User: Which surface of the target does this 90-residue minibinder cover? The target is a flavodoxin family protein from Methanobrevibacter.

Target: MKTLITYYSRTNNTKKVAEGIQNKLSCDIEEIIPKTNYSGKIGYIKGGKDSAIGKKIKIEKTNYNPEDYDCIILATPIWAGTMSSPILAYINENANKFKNVIYVATSKSDKGEKTFNKMSEIIGKEPLETLMVKESELNNLDSKISPIIDKI

Starting binder: QTLLRVIFRLPFDDDDDDDDDIFIVTFTFDSNGDITDARGRRAGGTEPHEFGIDDARAFYRTLLEVEENGNDDDDDDDSVRITIRYEVVQ

A model of the two together, with the target as the first chain:
């Protein structure tokens, strides 16, 4: 399947997972860039609030059109028990263009189930695969990502 | 038994939402000092959103730090004037 990885990362944990998958698939990858500043302690608090209220934030124009791909891998940190606001914005703008989807999430210990269910509710599709990566697992990615690699 | 609730009131300057500038986060602690519940909502009466418990502890610590030290330093002209209220629940 022709695959695009789209991700948002505040502190590089989600970026490491997205790049790990890209290295195995040799596929296109895009970072979603919010226009909201989530850096620093105030940005962290704002991020939790924006995710908690489902705020429709603005994102920078993306370089890849998801219609051109058979599968979109959506990678997000978990904020306030749900997806990050940049990934919510990307999904809201592009879900009607998705064919197959895979969800990837990072957190300290969240199981991801609530987040993945919310993503499917908005997208209107079930994912081919889901992956939750704990932050403590970032140095052992190969075994964690293999189910995704095998699905492509 | 005795529970402590810590309630943060966070005014945010959202350009497009006059009525939703205030976010309220409520943390509930047990007698061991562990967070057993954390919820956020707009002051305008939306249904509360449950936080993940691990995220709740980090979020709580960051709110306290910002409130105690004021807005974090020179890189950001935006300020958040956080207020805290405490409730003991029997």
């Amino acid at each position: 399947m022709k695959t695009l990885i789209t991700y948002y990362s505040r502190t590089n944990n989600t970026k490491k997972v997205a790049e790990g998958i890209q290295n195995k698939l040799s596929c296109d990858i895009e970072e979603i860039i919010p226009k909201t500043n989530y850096s620093g302690k105030i940005g962290y608090i704002k991020g939790g609030k924006d995710s908690a209220i489902g705020k429709k934030i603005k994102i920078e124009k993306t370089n890849y059109n998801p219609e051109d791909y058979d599968c979109i891998i959506l990678a997000t940190p978990i904020w306030a028990g749900t997806m990050s606001s940049p990934i919510l914005a990307y999904i809201n703008e592009n879900a009607n263009k998705f064919k197959n989807v895979i969800y990837v999430a990072t957190s300290k210990s969240d199981k991801g189930e609530k987040t993945f269910n919310k993503m499917s509710e908005i997208i209107g599709k079930e994912p081919l695969e889901t992956l939750m990566v704990k932050e403590s697992e970032l140095n052992n990615l190969d075994s964690k990502i293999s189910p995704i690699i095998d699905k492509i | 038994q005795t529970l402590l609730r810590v309630i943060f009131r966070l005014p945010f300057d959202d350009d497009d939402d006059d009525d939703d500038d205030i976010f309220i986060v409520t943390f509930t602690f047990d007698s061991n000092g562990d967070i057993t519940d954390a919820r956020g909502r707009r002051a305008g009466g939306t249904e509360p959103h449950e936080f993940g418990i691990d995220d709740a502890r980090a979020f709580y610590r960051t709110l306290l730090e910002v409130e105690e030290n004021g807005n974090d330093d020179d890189d950001d002209d935006d300020s958040v004037r956080i207020t805290i209220r405490y409730e003991v629940v029997q």

Reply: It covers a helical stretch where target I42, Y44, I45, A52 and I53 lie among lysines, plus the loop around target A80. Every structure and outcome here reflects a computed view of the interface, not a laboratory measurement.

User: Does a design with E to A at position 50, D to K at 54, F to M at 59 and E to Y at 65 hold on more tightly?

Reply: Seemingly not; its predicted grip loosens sharply. Binder positions 50 and 54 lose hydrogen bonds to target K114 and S109, position 59 loses most of its packing, and position 65 loses its salt bridge to target K41. No single loss can be blamed, and the starting design remains the parent.

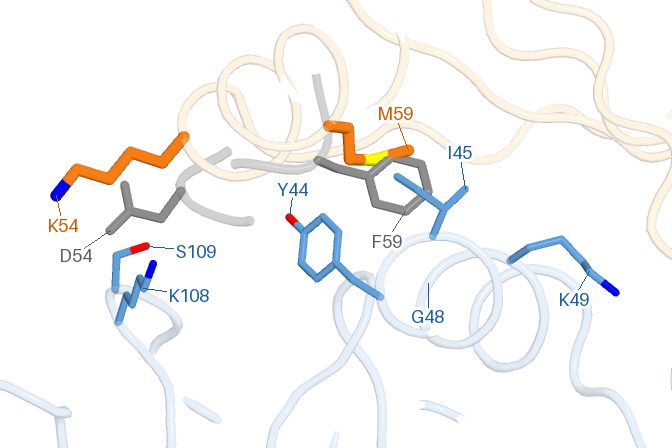
F to M at 59 and D to K at 54, with old side chains gray, new ones orange, and target residues including Y44, I45 and S109 blue. Dashes in these pictures mark polar contacts in a single prediction; the discussion ignores those that don't recur across predictions.

User: Would F to M at position 59 alone hurt the grip?

Reply: Yes, predicted binding weakens greatly. From the binder's helix, F59 rests against target Y44, I45 and G48, whereas methionine only grazes Y44 and G48. A broad ring probably fills the space over the glycine better than a flexible chain.

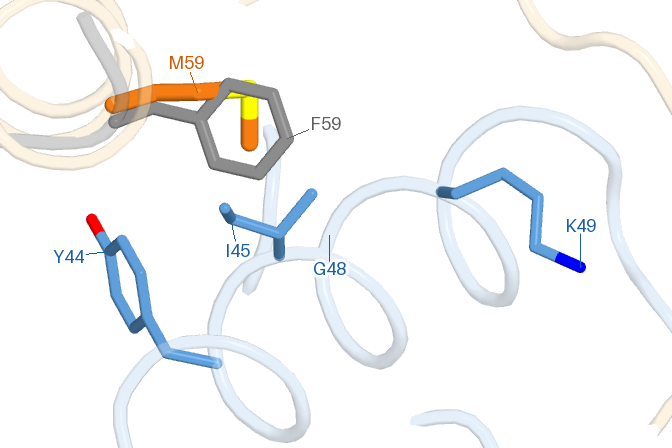
F to M at 59 beside target Y44, I45 and G48.

User: What happens to affinity with D to N at position 76?

Reply: Predicted affinity rises, and this design becomes the parent. The loop aspartate has no stable partner, but asparagine hydrogen-bonds to the backbone of target N37 and S39 and lies against N37 and I42. Its amide can donate hydrogen bonds, which may explain the gain.

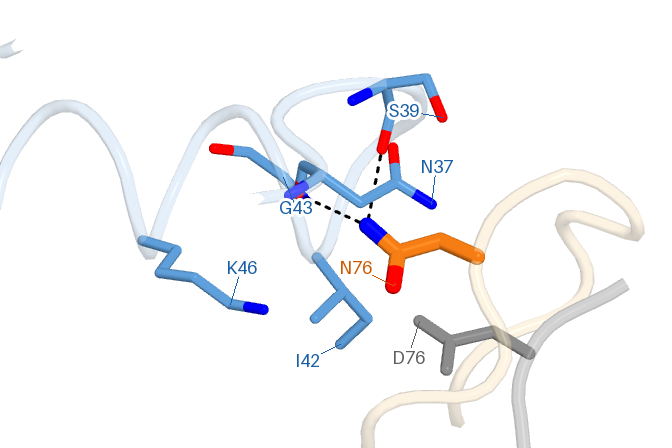
D to N at 76 beside target N37, S39 and I42.

User: How would T to P at position 2 change the interaction?

Reply: It is expected to change little, so the parent stays. Neither residue at this loop position engages the target, and new contacts from binder D72 and D73 to target K41 bring no evident benefit.

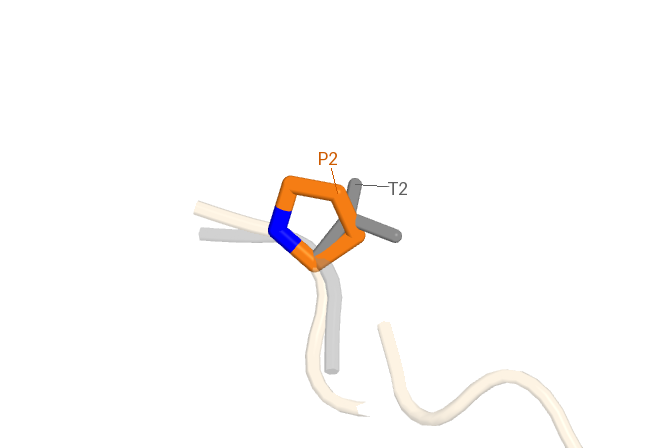
T to P at 2, with no target residue close enough to draw.

User: Could F to I at position 59 give a tighter hold?

Reply: No, the modelled hold is much looser. Isoleucine keeps target Y44 but loses I45 and G48, suggesting that hydrophobicity cannot replace the ring's reach.

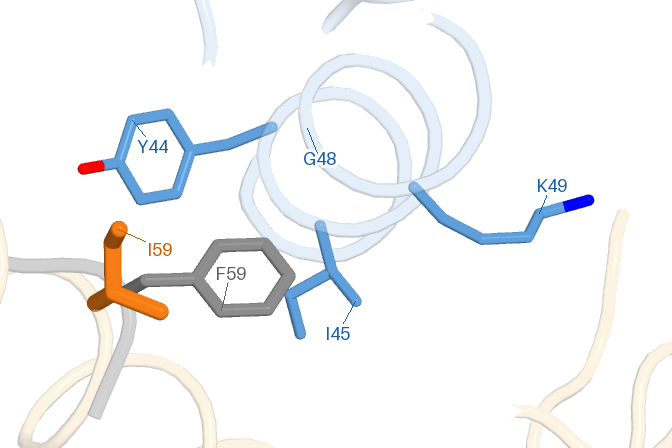
F to I at 59 beside target Y44, I45 and G48.

User: Does a design with H to T at position 49, E to Y at 50, F to W at 51 and N to D at 76 hold on more tightly?

Reply: Seemingly not; its computed grip loosens. In the binder's loop, T49 loses target A80 and T82, Y50 loses the hydrogen bond to target K114, and W51 loses target A52. Binder N76's contacts also vanish, so the cause may be shared.

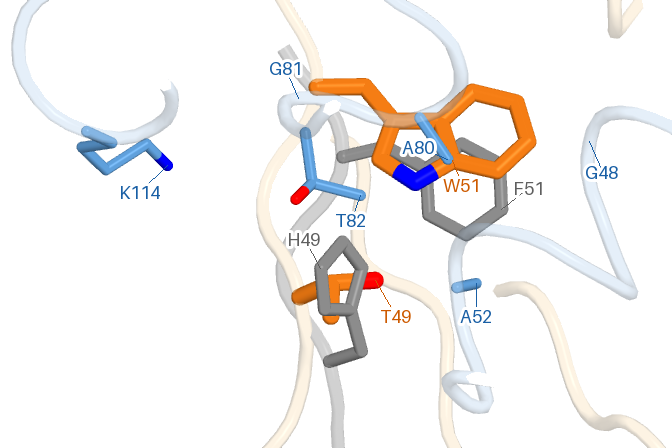
H to T at 49 and F to W at 51 beside target A52, A80 and T82.

User: Would D to W at position 21, E to Q at 65, N to I at 71 and D to G at 78 hurt the grip?

Reply: Yes, predicted binding is far weaker. Salt bridges from binder D21, E65 and D78 to target K49, K41 and K46 disappear, and binder I71 only brushes target I42. Binder W21 leans on target K49 and I53, and binder Q65 hydrogen-bonds to target K41, but apparently neither makes up for the losses.

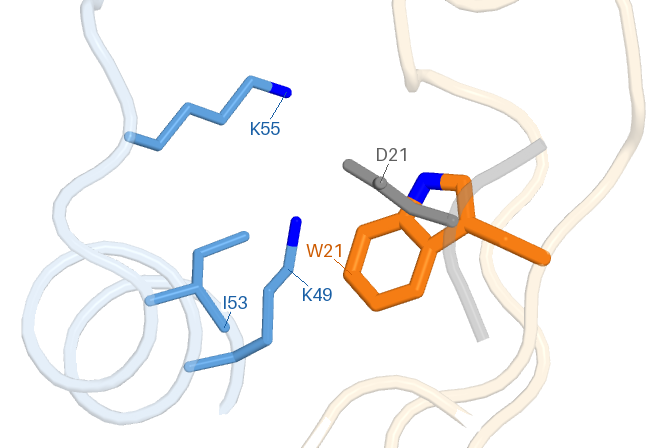
D to W at 21 beside target K49, I53 and K55.

User: What happens to affinity with H to Y at position 49?

Reply: Predicted affinity falls. Histidine touches target A52, A80 and T82 and hydrogen-bonds to the A80 backbone, while tyrosine lies against target A52 and I53. Binder E50 also loses its bond to target K114. Histidine's size and polar ring seem better matched to the target loop.

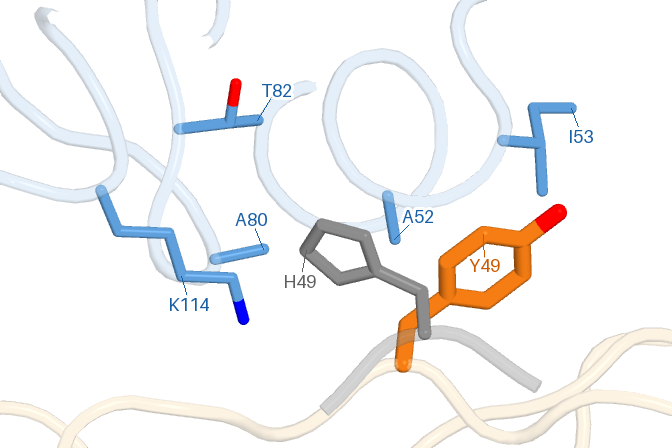
H to Y at 49 beside target A52, I53, A80 and T82.

User: How would H to E at position 49, N to S at 71, N to D at 76 and V to S at 89 change the interaction?

Reply: They are predicted to weaken it greatly. In the parent, binder H49, N71 and N76 all touch the target, while strand residue V89 does not. This design has no reliable placement, so its contacts cannot explain the drop.

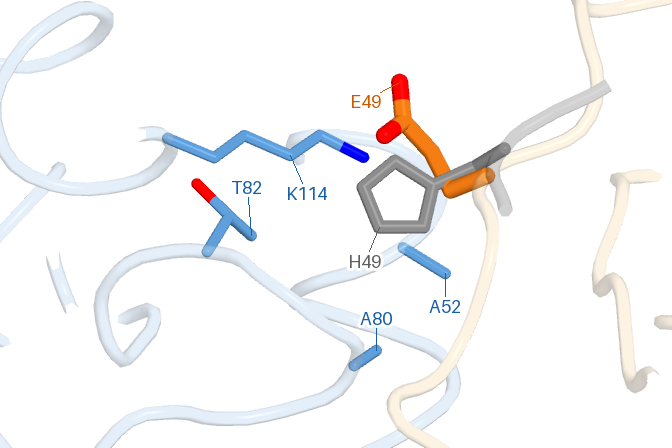
H to E at 49 with target A52, A80 and T82.

User: Could D to N at position 14, R to N at 42, F to L at 59 and L to N at 63 give a tighter hold?

Reply: No, a far looser hold is expected. The original residues supply a salt bridge to target K55 and packing along target Y44, I45, G48 and I53. The new arrangement is too uncertain to say which contacts survive.

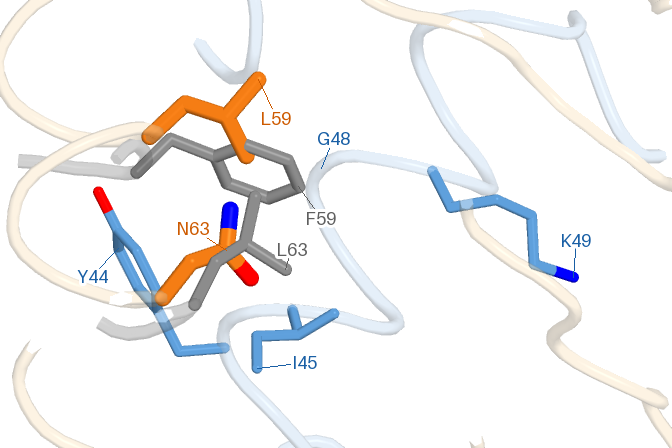
F to L at 59 and L to N at 63, laid onto the parent's pose beside target Y44, I45 and G48.

User: Does a design with D to M at position 21, F to W at 51, D to L at 54 and D to I at 73 hold on more tightly?

Reply: Seemingly not; the predicted grip slackens. The aspartates' salt bridge to target K49 and hydrogen bonds to target S109 and G40 give way to packing, while binder W51 adds target G48. The extra nonpolar contact may not repay the lost polar bonds.

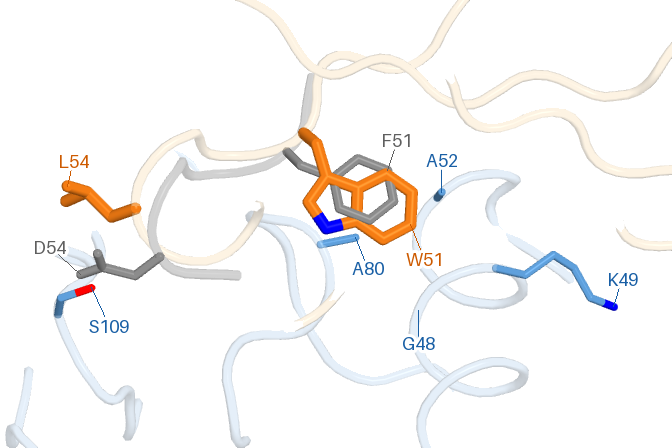
F to W at 51 and D to L at 54 beside target G48, A52, A80 and S109.

User: Would F to V at position 59, N to V at 71, D to Y at 73 and N to H at 76 hurt the grip?

Reply: Yes, modelled binding weakens severely. The design replaces the F59 ring and the loop residues that meet target N37, S39, G40 and I42. It cannot be placed with confidence, leaving its new contacts unknown.

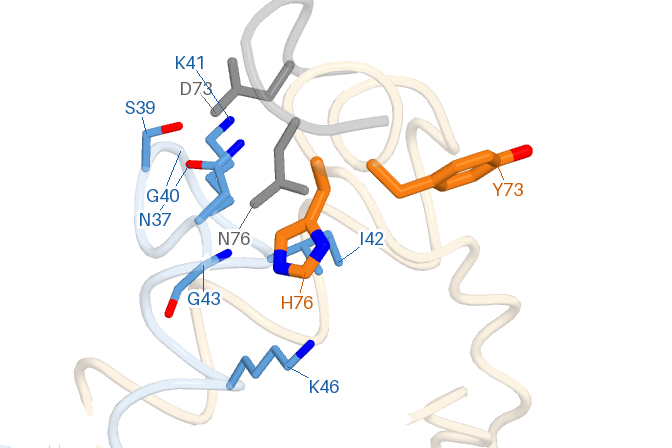
N to H at 76 and D to Y at 73 with target N37, S39, G40 and I42.

User: What happens to affinity with F to Q at position 59?

Reply: Predicted affinity falls steeply. Glutamine retains target Y44 but not I45 or G48, and its polar amide probably suits this nonpolar patch poorly.

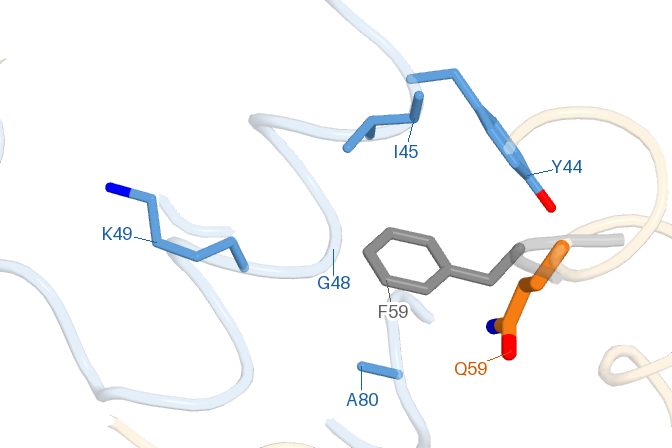
F to Q at 59 beside target Y44, I45 and G48.

User: How would D to P at position 20, L to R at 64, S to L at 79 and T to E at 83 change the interaction?

Reply: They are predicted to strengthen it, and all four pass into the new parent. Unlike serine, the binder's loop residue L79 settles against target I42 and I45, while the other three positions make no lasting contact before or after. Binder N76 loses some contacts, including its bond to target S39. Covering the isoleucines plausibly drives the gain, but no design isolates that substitution.

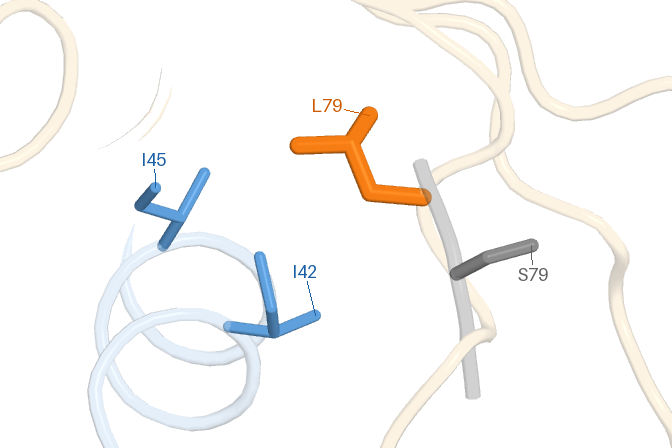
S to L at 79 beside target I42 and I45.

User: Could N to A at position 71 give a tighter hold?

Reply: No, the computed hold stays similar, and the parent is kept. Alanine still meets target I42 from this loop, so the amide appears dispensable.

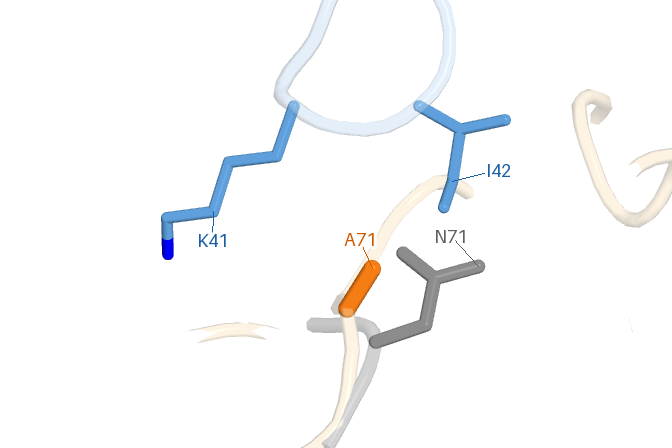
N to A at 71 beside target K41 and I42.

User: Does a design with D to S at position 78 hold on more tightly?

Reply: Seemingly not; its predicted grip is about the same, so the parent stays. Serine gives up this loop's salt bridge to target K46 and only skims I42 and K46, suggesting that the bridge adds little.

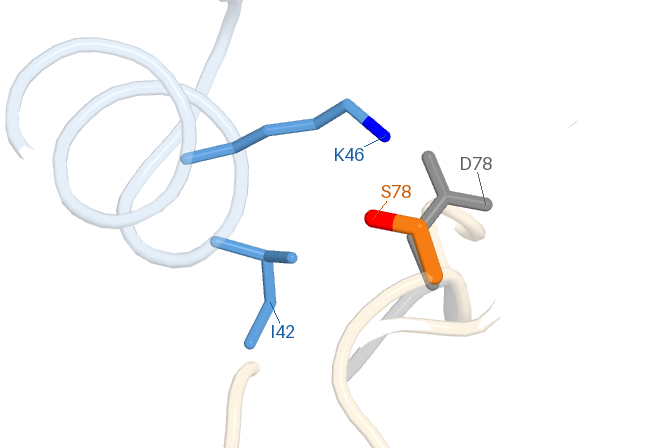
D to S at 78 beside target I42 and K46.

User: Would D to V at position 55 hurt the grip?

Reply: Yes, predicted binding drops sharply. In the parent's helix, D55 hydrogen-bonds to the backbone of target A80 and G81. Valine touches target A52 instead, and its side chain cannot form those bonds, which probably anchor the binder to that loop.

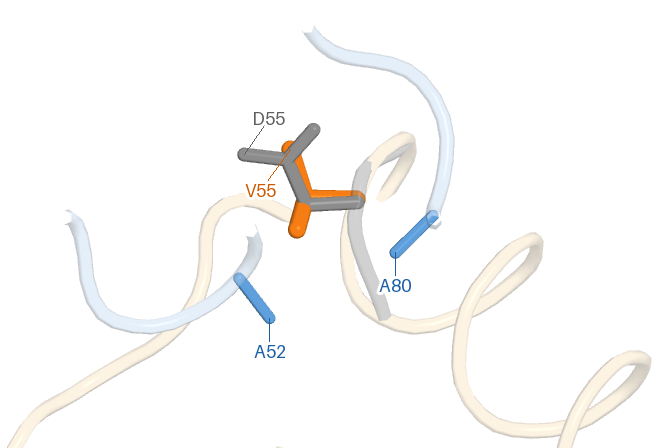
D to V at 55 beside target A52 and A80, with the parent laid onto the new pose.

User: Which design is best overall?

Reply: It is the one combining D to N at position 76 with D to P at 20, L to R at 64, S to L at 79 and T to E at 83. Its interface is confidently modelled, and its predicted binding is far better than the starting design's.

Final binder: QTLLRVIFRLPFDDDDDDDPDIFIVTFTFDSNGDITDARGRRAGGTEPHEFGIDDARAFYRTLREVEENGNDDDDNDDLVRIEIRYEVVQ

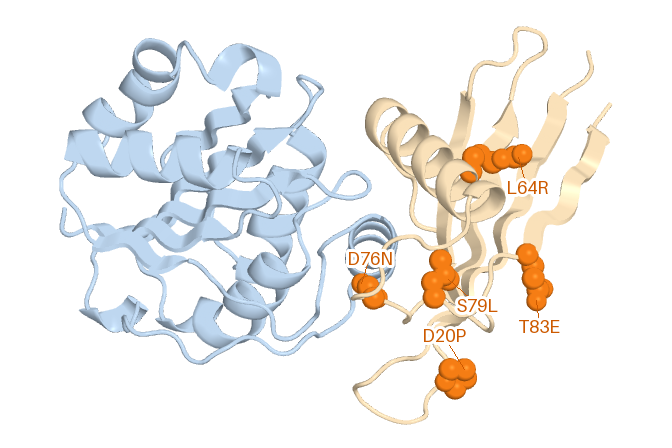
The final complex, with the target pale blue, the binder pale orange and side chains that differ from the start as orange spheres.

User: What does this target want from a binder?

Reply: The predictions favor nonpolar cover over the target helix, with hydrogen bonds to the neighbouring loop backbones. For the cover, they prefer binder F59's aromatic ring over target Y44, I45 and G48 and, less certainly, leucine at binder position 79 against target I42 and I45. For the bonds, they prefer binder H49 and D55 at the target's A80 loop, and binder N76's neutral amide at target N37.

They argue against methionine, isoleucine or glutamine at binder position 59, tyrosine at 49 and valine at 55. Binder positions 71 and 78 each tolerate a smaller residue, but designs that remove several acidic contacts from this lysine-rich surface, alongside other substitutions, are predicted to bind less well.